# A minibinder against a Chloroflexota cysteine methyltransferase

The surface this binder covers on a cysteine methyltransferase from Chloroflexota spans the target's N-terminal stretch, neighbouring helices bearing aromatic, small and polar side chains, and a loop rich in charged residues.

Target sequence: MPELPTLPDPQAFYAQVWNIVTRIPRGKVASYGQIAKMLTPPAGVDEATFAEFGALWVSNAVAASPNEIPWQRVVNSKGQITERDGVEAKRHQLMLYDEGVPFNPRGRIDMRKYGWNGK

Starting binder, a helical design of 73 residues: SREERFREFARKVDAVIAAFERARTPAEKRKVADDIRALQREAKRNLPPEDVIKLFAKLEPVQAVLARDYKDL

The predicted pose of the binder on its target:
């Protein structure tokens, strides 16, 4: 097994991520790394560890979102949907199109135009 | 029961971790990554959020090794 620090209180961390995701406006998107930077490191996790692993932990928290959380508004820093299953990826893409967020021919969102500023 | 359902998913998590430990080629590792995502989707549909979080947290070390996309931010 790789040596990765365990997230000490995953329930509290996931709830914090979900609170941030809920704030992303319709028609805007945020990246996993952007959300991680909006958090303070959890108790027991130093800044260097959180800088290295925070985005991964955020990505799983988003994947665990209850359906009413607007999880579809979270993409990677390149503006790509990270879902690898074709049906689920298309569903995610269609949800964003419905919000007025288009993808270019390479499957990327223009993060300059549609990226959330965190406020 | 909720307990029985959680134990069933916990066994599936252990099985995919074991598959990761056996994987050698990039294709085998890709399949493990895809299986993890499929398992996560299934768990989300069938377990309450508290239980989903426990299972996802157990998968995070394997995911860190497998997926550059989790670090591509």
């Amino acid at each position: 097994m790789p040596e990765l620090p365990t997230l000490p209180d995953p329930q509290a961390f996931y709830a914090q991520v979900w609170n941030i995701v809920t704030r992303i406006p319709r028609g805007k998107v945020a990246s996993y790394g952007q959300i991680a930077k909006m958090l303070t490191p959890p108790a027991g996790v130093d800044e260097a560890t959180f800088a290295e692993f925070g985005a991964l932990w955020v990505s799983n928290a988003v994947a665990a979102s209850p359906n009413e959380i607007p999880w579809q508004r979270v993409v990677n820093s390149k503006g790509q949907i990270t879902e690898r299953d074709g049906v689920e990826a298309k569903r995610h893409q269609l949800m964003l199109y419905d919000e007025g967020v288009p993808f270019n021919p390479r499957g990327r969102i223009d993060m300059r135009k549609y990226g959330w500023n965190g406020k | 029961s909720r307990e029985e359902r959680f134990r069933e998913f916990a066994r599936k998590v252990d099985a995919v971790i074991a598959a990761f430990e056996r994987a050698r080629t990039p294709a085998e590792k890709r399949k493990v990554a895809d299986d993890i995502r499929a398992l996560q989707r299934e768990a989300k549909r069938n377990l309450p959020p508290e239980d989903v979080i426990k299972l996802f947290a157990k998968l995070e070390p394997v995911q860190a090794v497998l997926a550059r996309d989790y670090k591509d931010l």

Nothing here has been measured; all structures and outcomes are computed predictions. Each step makes one or two replacements in the reference, the best design so far, and is judged against it. Replacements carry forward only when the variant becomes the new reference.

## The helical face and its charged rim

Step 1 combines I53E and Y70T. Binder I53 rests against target P10, Q11, Y14 and W18, and binder Y70 against target L56 and S59. If the pair is introduced, binding is predicted to weaken sharply. The variant has no reliable placement on the target. A charge in a largely nonpolar patch is a plausible cause, though Y70T may contribute.

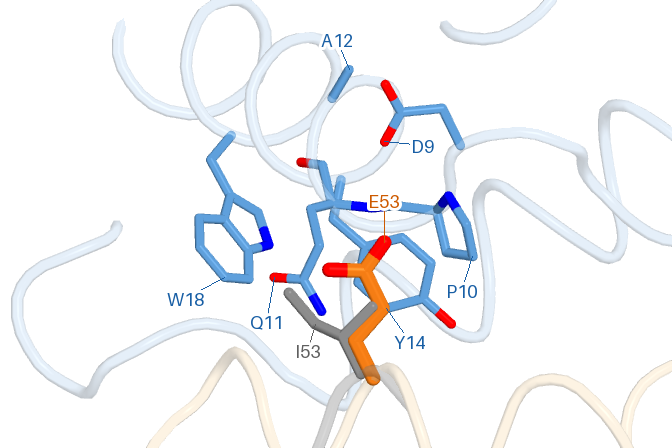
I53E overlaid on the reference pose, with the old side chain gray, the new one orange, and target residues including P10, Q11, Y14 and W18 blue. These views use one predicted model apiece and draw its polar contacts as dashes; the text counts only contacts that most of the models share.

Step 2 makes I17W and R37T. Binder I17 only grazes target M1, as binder R37 does target N60 and A63. Carrying both, the modelled complex appears far less stable than the reference. No dependable pose emerges, and the faint original contacts do not explain so large a loss.

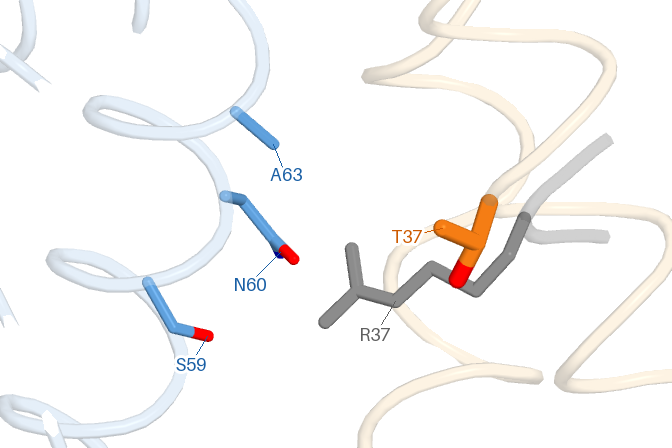
R37T beside target S59, N60 and A63.

Step 3 is Q63G, at a glutamine in binder helix 3 that hydrogen bonds to target N60. This variant is predicted to be a much weaker binder than the reference. Glycine merely brushes target L56, and binder E60 loses its packing against target W57. Beyond the missing hydrogen bond, having no side chain probably leaves a gap and loosens the helix.

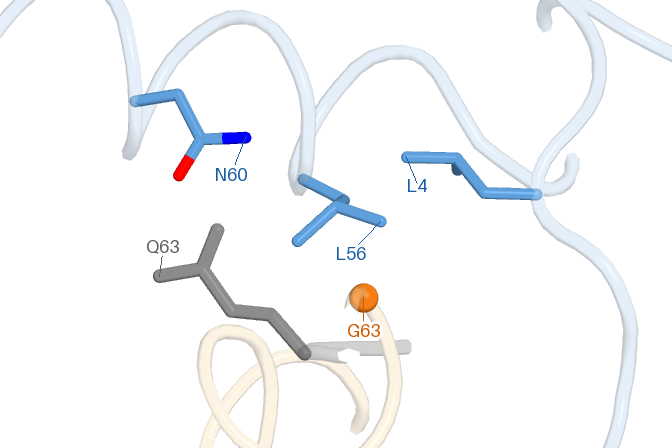
Q63G with target L4, L56 and N60.

Step 4 pairs E60I with D72Q. Binder E60 hydrogen bonds to target Y14 and lies against W57 and N60, while D72 in the binder's tail forms a salt bridge with target K78. The thing to know about this pair is that it weakens the predicted interaction. Isoleucine meets target L7, P10 and W57, and glutamine finds no lasting partner. The nonpolar contacts may not repay the loss of two polar ones.

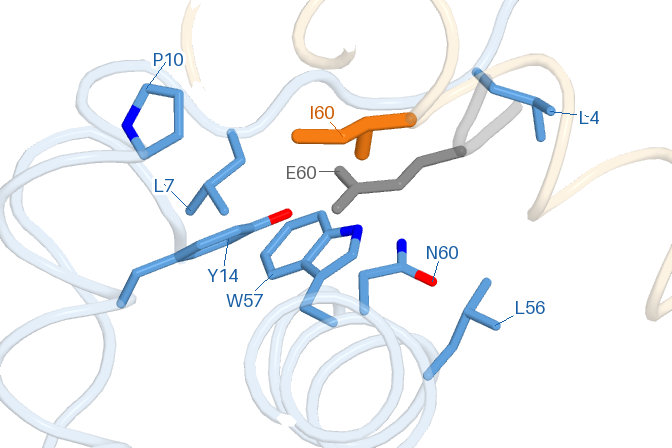
E60I among target L7, P10, Y14, W57 and N60.

Step 5 introduces R41P in binder helix 2, where arginine forms a salt bridge with target E83 and touches D85 and E88. Think of it as neutral for predicted binding. Proline scarcely reaches target E88, the pose shifts, and binder R68 gains a salt bridge with target E52. The original bridge may be worth little, or the new one may compensate.

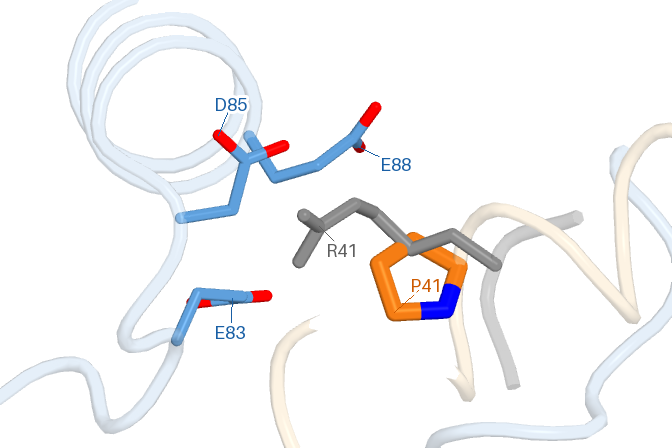
R41P near target E83, D85 and E88.

## Around target Y14, W18 and A64

Step 6 makes I53Q and Q63N, changing the binder's isoleucine on the target patch around Y14 and its glutamine bonded to target N60. With these introduced, binding is expected to fall steeply. The binder cannot be placed with confidence. Lost nonpolar packing at position 53 is a likely reason, but the shorter amide at 63 is not tested alone.

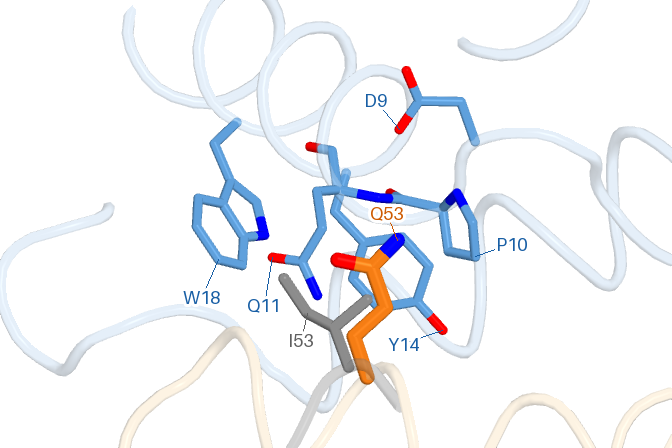
I53Q overlaid on the reference pose, with target P10, Q11, Y14 and W18.

Step 7 combines K44H and E50L. Binder K44 lies along target A64 and hydrogen bonds to the S65 backbone, while the backbone of binder E50 bonds to target Q11. With both replacements, the computed complex looks much less stable than the reference. Its pose is uncertain. Histidine may lack lysine's reach, although losing the glutamate could also matter.

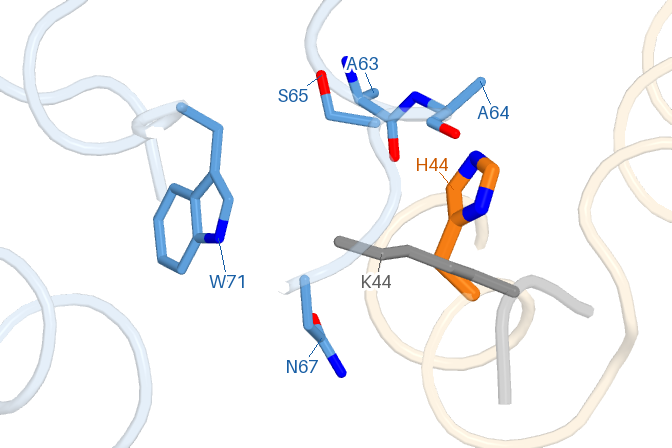
K44H beside target A63, A64, S65 and N67.

Step 8 brings F56N and Q63Y. Binder F56 sits among target Y14, N60, A63 and A64, and binder Q63 bonds to target N60. The variant is a weaker predicted binder than the reference. Asparagine hardly reaches target A64, tyrosine leans on target L56, and the pose shifts. Asparagine may be too short for the space it inherits, or tyrosine's bulk may displace the helix.

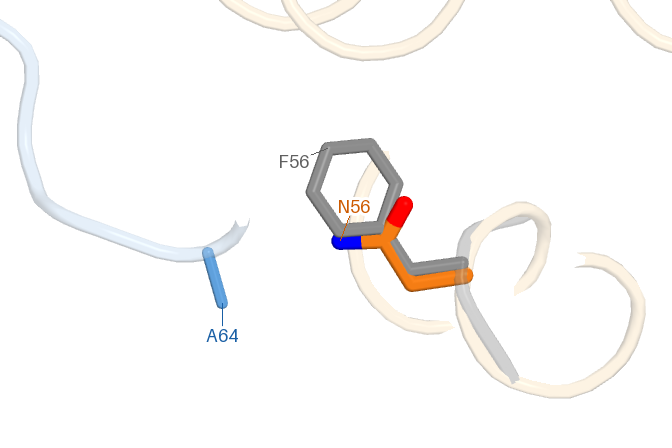
F56N near target A64, with the reference binder overlaid on the new pose.

Step 9 joins I53E to V62F. Binder I53 covers target P10, Q11, Y14 and W18, and binder V62 touches target M1. Think of this pair as a large downgrade to predicted binding. No trustworthy pose results. All three variants with a polar residue at 53 fare alike, suggesting a need for nonpolar packing there, though each includes a second replacement.

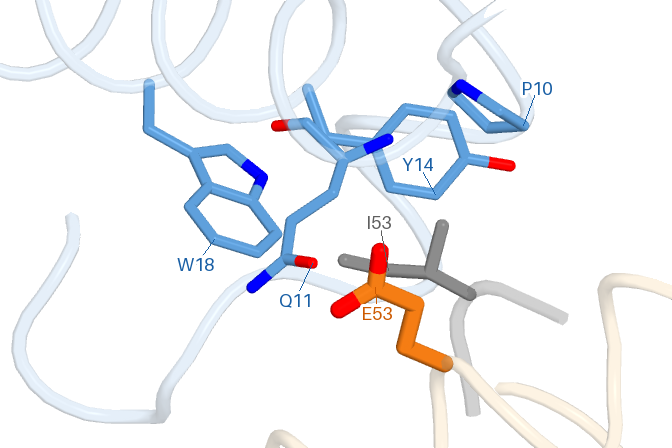
I53E with target P10, Q11, Y14 and W18.

Step 10 makes A43M and P49L. Binder A43 in helix 2 has no persistent target contact, and P49, early in helix 3, just reaches target W18. If both are introduced, binding is predicted to improve, and this variant becomes the reference. Leucine settles against target W18 and A64, while binder I53 gives up W18. Wider nonpolar coverage may explain the gain, but M43, still without a steady target contact, could help within the binder.

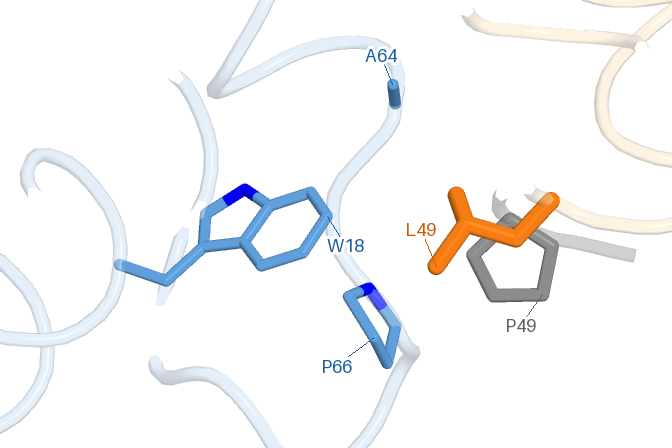
P49L beside target W18, A64 and P66.

## Target N60 and the charged loop

Step 11 is Q63S. In this reference, binder Q63 touches target L56 as well as bonding to N60. Carrying serine, the modelled complex appears about as stable as the reference, which stays in place. Serine keeps the hydrogen bond to target N60, so a small polar side chain seems sufficient.

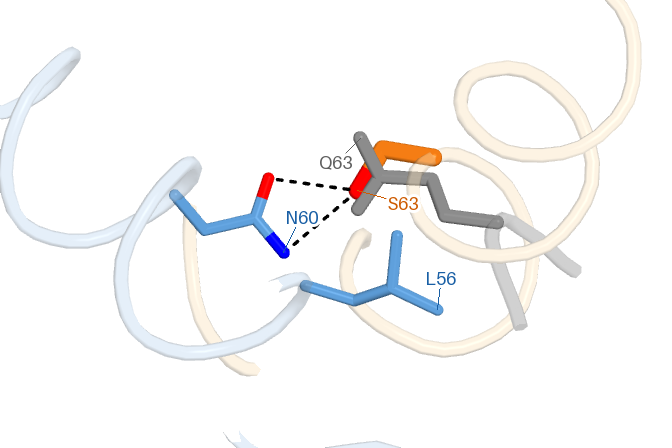
Q63S with target L56 and N60.

Step 12 pairs R41K with E60W. Binder R41 forms a salt bridge with target E83, and binder E60 bonds to target Y14 and touches W57. This variant is predicted to bind far more weakly than the reference. Lysine bridges to target E83 and E88. Tryptophan lies against target F53, L56 and W57 and bonds to the P5 backbone, while binder L73 loses target Y32 and A55. Since lysine preserves the charge pairing, the likelier cause is the large ring disturbing how helix 3 and the tail sit.

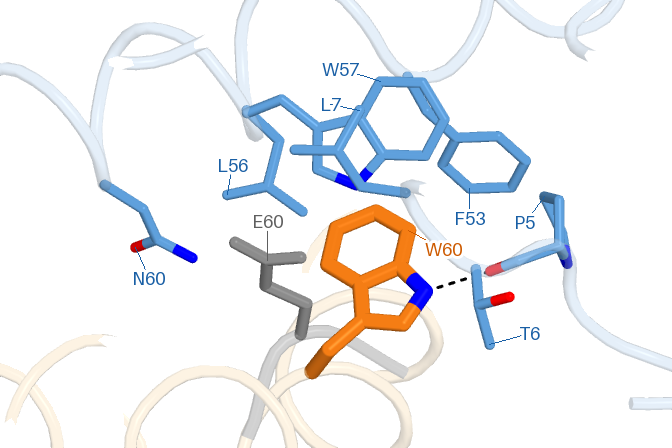
E60W among target P5, F53, L56 and W57.

Step 13 combines Q63H and D72Y. Binder Q63 contacts target L56 and N60, while binder D72 now only skims target N76 and T82. The point about this pair is that it leaves the predicted interaction about the same. Histidine makes only glancing contact with target L56 and N60, and tyrosine rests on and hydrogen bonds to target R84. Either the hydrogen bond from position 63 is dispensable or the tyrosine offsets its loss.

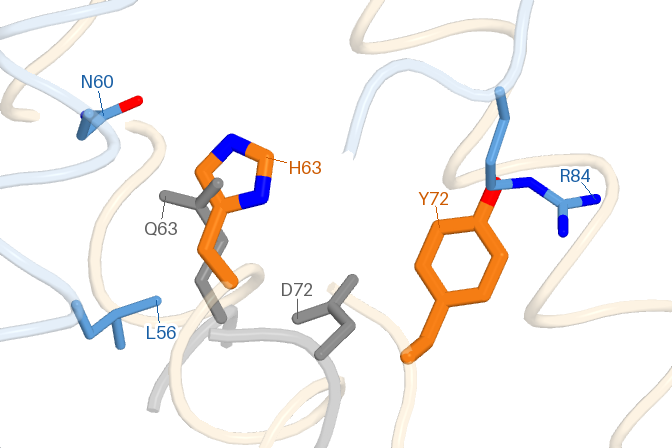
Q63H and D72Y with target L56, N60 and R84.

## The binder's tail and adjoining helices

Step 14 introduces K71G in the binder's tail, where lysine has no steady target partner. Think of it as an upgrade to predicted binding, carried forward into the reference. Glycine has no steady partner either, though binder E60 trades its hydrogen bond to target Y14 for one to W57. The contacts offer no clear explanation, but removing a positive charge from a tail that runs near target K78 may help.

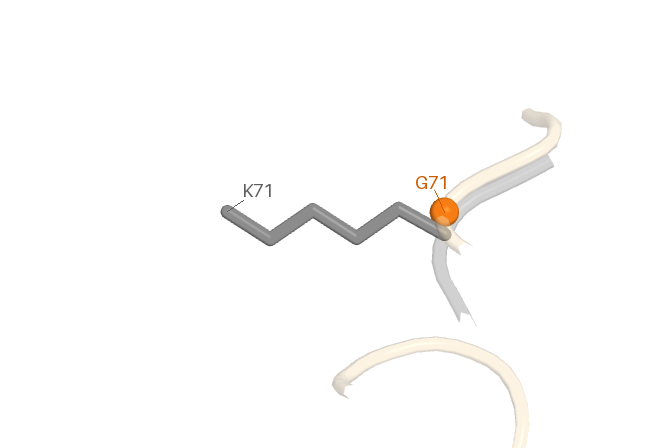
K71G, with no target residue close enough to be drawn.

Step 15 makes R30E and R41A in binder helix 2. R30 sits near the like charge of target R84, and R41 pairs with target E83 and touches E88. If both are introduced, binding is expected to stay about the same. Neither new residue holds a target contact. As with R41P, the salt bridge seems expendable, although relief of repulsion at position 30 could mask a cost.

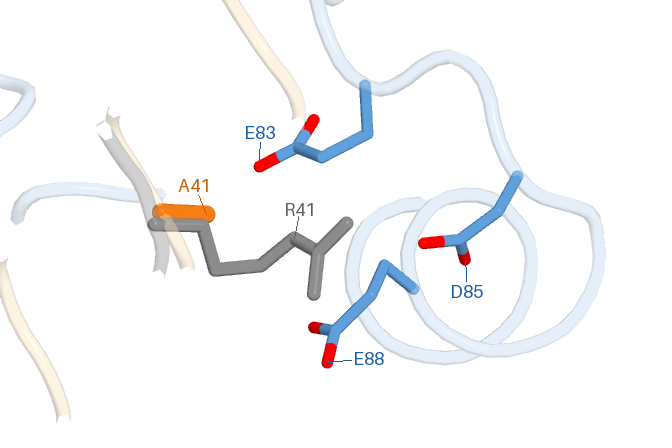
R41A near target E83, D85 and E88.

Step 16 combines F56Q and Y70F. Binder F56 lies against target N60, A63 and A64, while binder Y70 now has no consistent target contact. Carrying the pair, the predicted complex appears more stable, and it becomes the reference. Glutamine rests against target N60 and hydrogen bonds to its backbone and to target Y14. The backbone of binder F70 bonds to target K78. Glutamine plausibly reaches polar partners that the shorter asparagine cannot, but neither replacement can be credited alone.

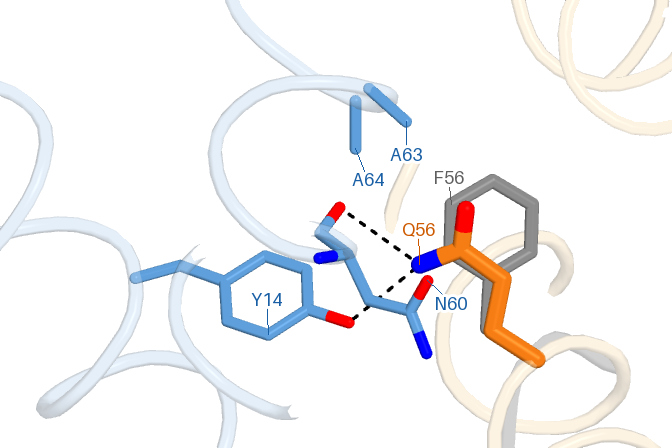
F56Q among target Y14, N60, A63 and A64.

Step 17 is G71Y, at a binder glycine whose backbone now bonds to target K78. The variant is essentially no different from the reference in predicted binding, so glycine stays. The tyrosine backbone bonds to target N76 instead. That such different residues perform alike suggests the earlier gain owes more to losing lysine than to glycine's flexibility.

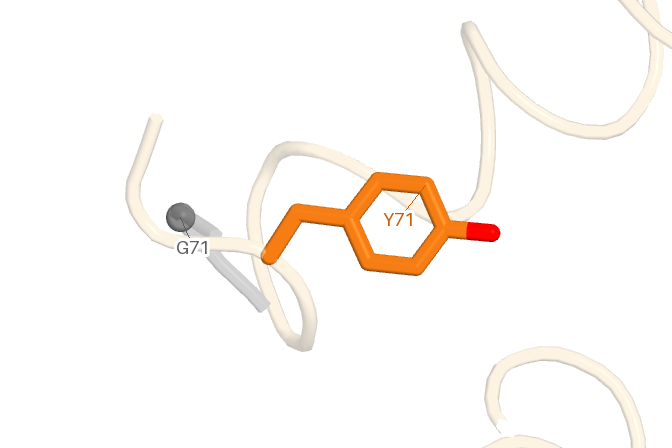
G71Y with the reference binder overlaid on the new pose and no target residue close enough to be drawn.

## The whole interface

The best design overall comes from step 16 and carries A43M, P49L, F56Q, Y70F and K71G. It is predicted to bind far better than the starting design, with a confidently modelled interface.

Final binder sequence: SREERFREFARKVDAVIAAFERARTPAEKRKVADDIRALQREMKRNLPLEDVIKLQAKLEPVQAVLARDFGDL

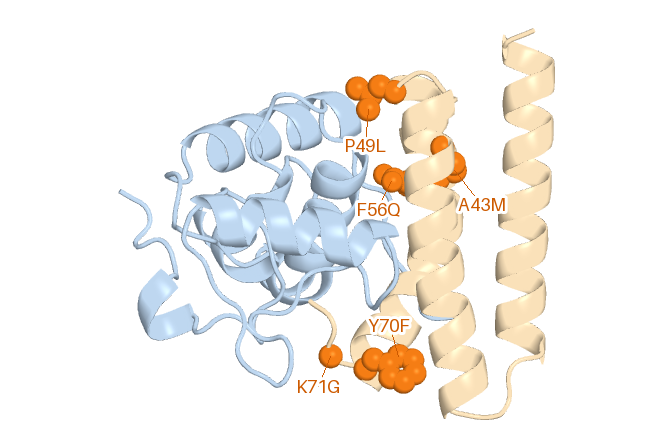
The final complex, with the target pale blue, the binder pale orange and side chains that differ from the start as orange spheres.

The predictions favor an interface carried mainly by binder helix 3. Nonpolar side chains at 49 and 53 cover the target patch of P10, Y14 and W18. Beside them, polar residues with enough reach, binder Q56 and E60, hydrogen bond among target Y14, W57 and N60. Binder position 63 accepts glutamine or serine, both bonding to target N60.

On helix 2, the favored design keeps Q40 for target N60, K44 for target S65 and N67, and an acidic D34 opposite target R84, though positions 34 and 40 are untested. Binder positions 30 and 41 appear tolerant. The tail holds target N76, S77 and K78 through its backbone and sets L73 against target Y32, A55 and L56.

The predictions argue most directly against glycine at binder position 63 and lysine at 71. With less certainty, because the evidence comes from paired replacements, they also disfavor polar or charged residues at 53, bulky nonpolar ones at 60, a short amide at 56, and the combinations I17W with R37T and K44H with E50L.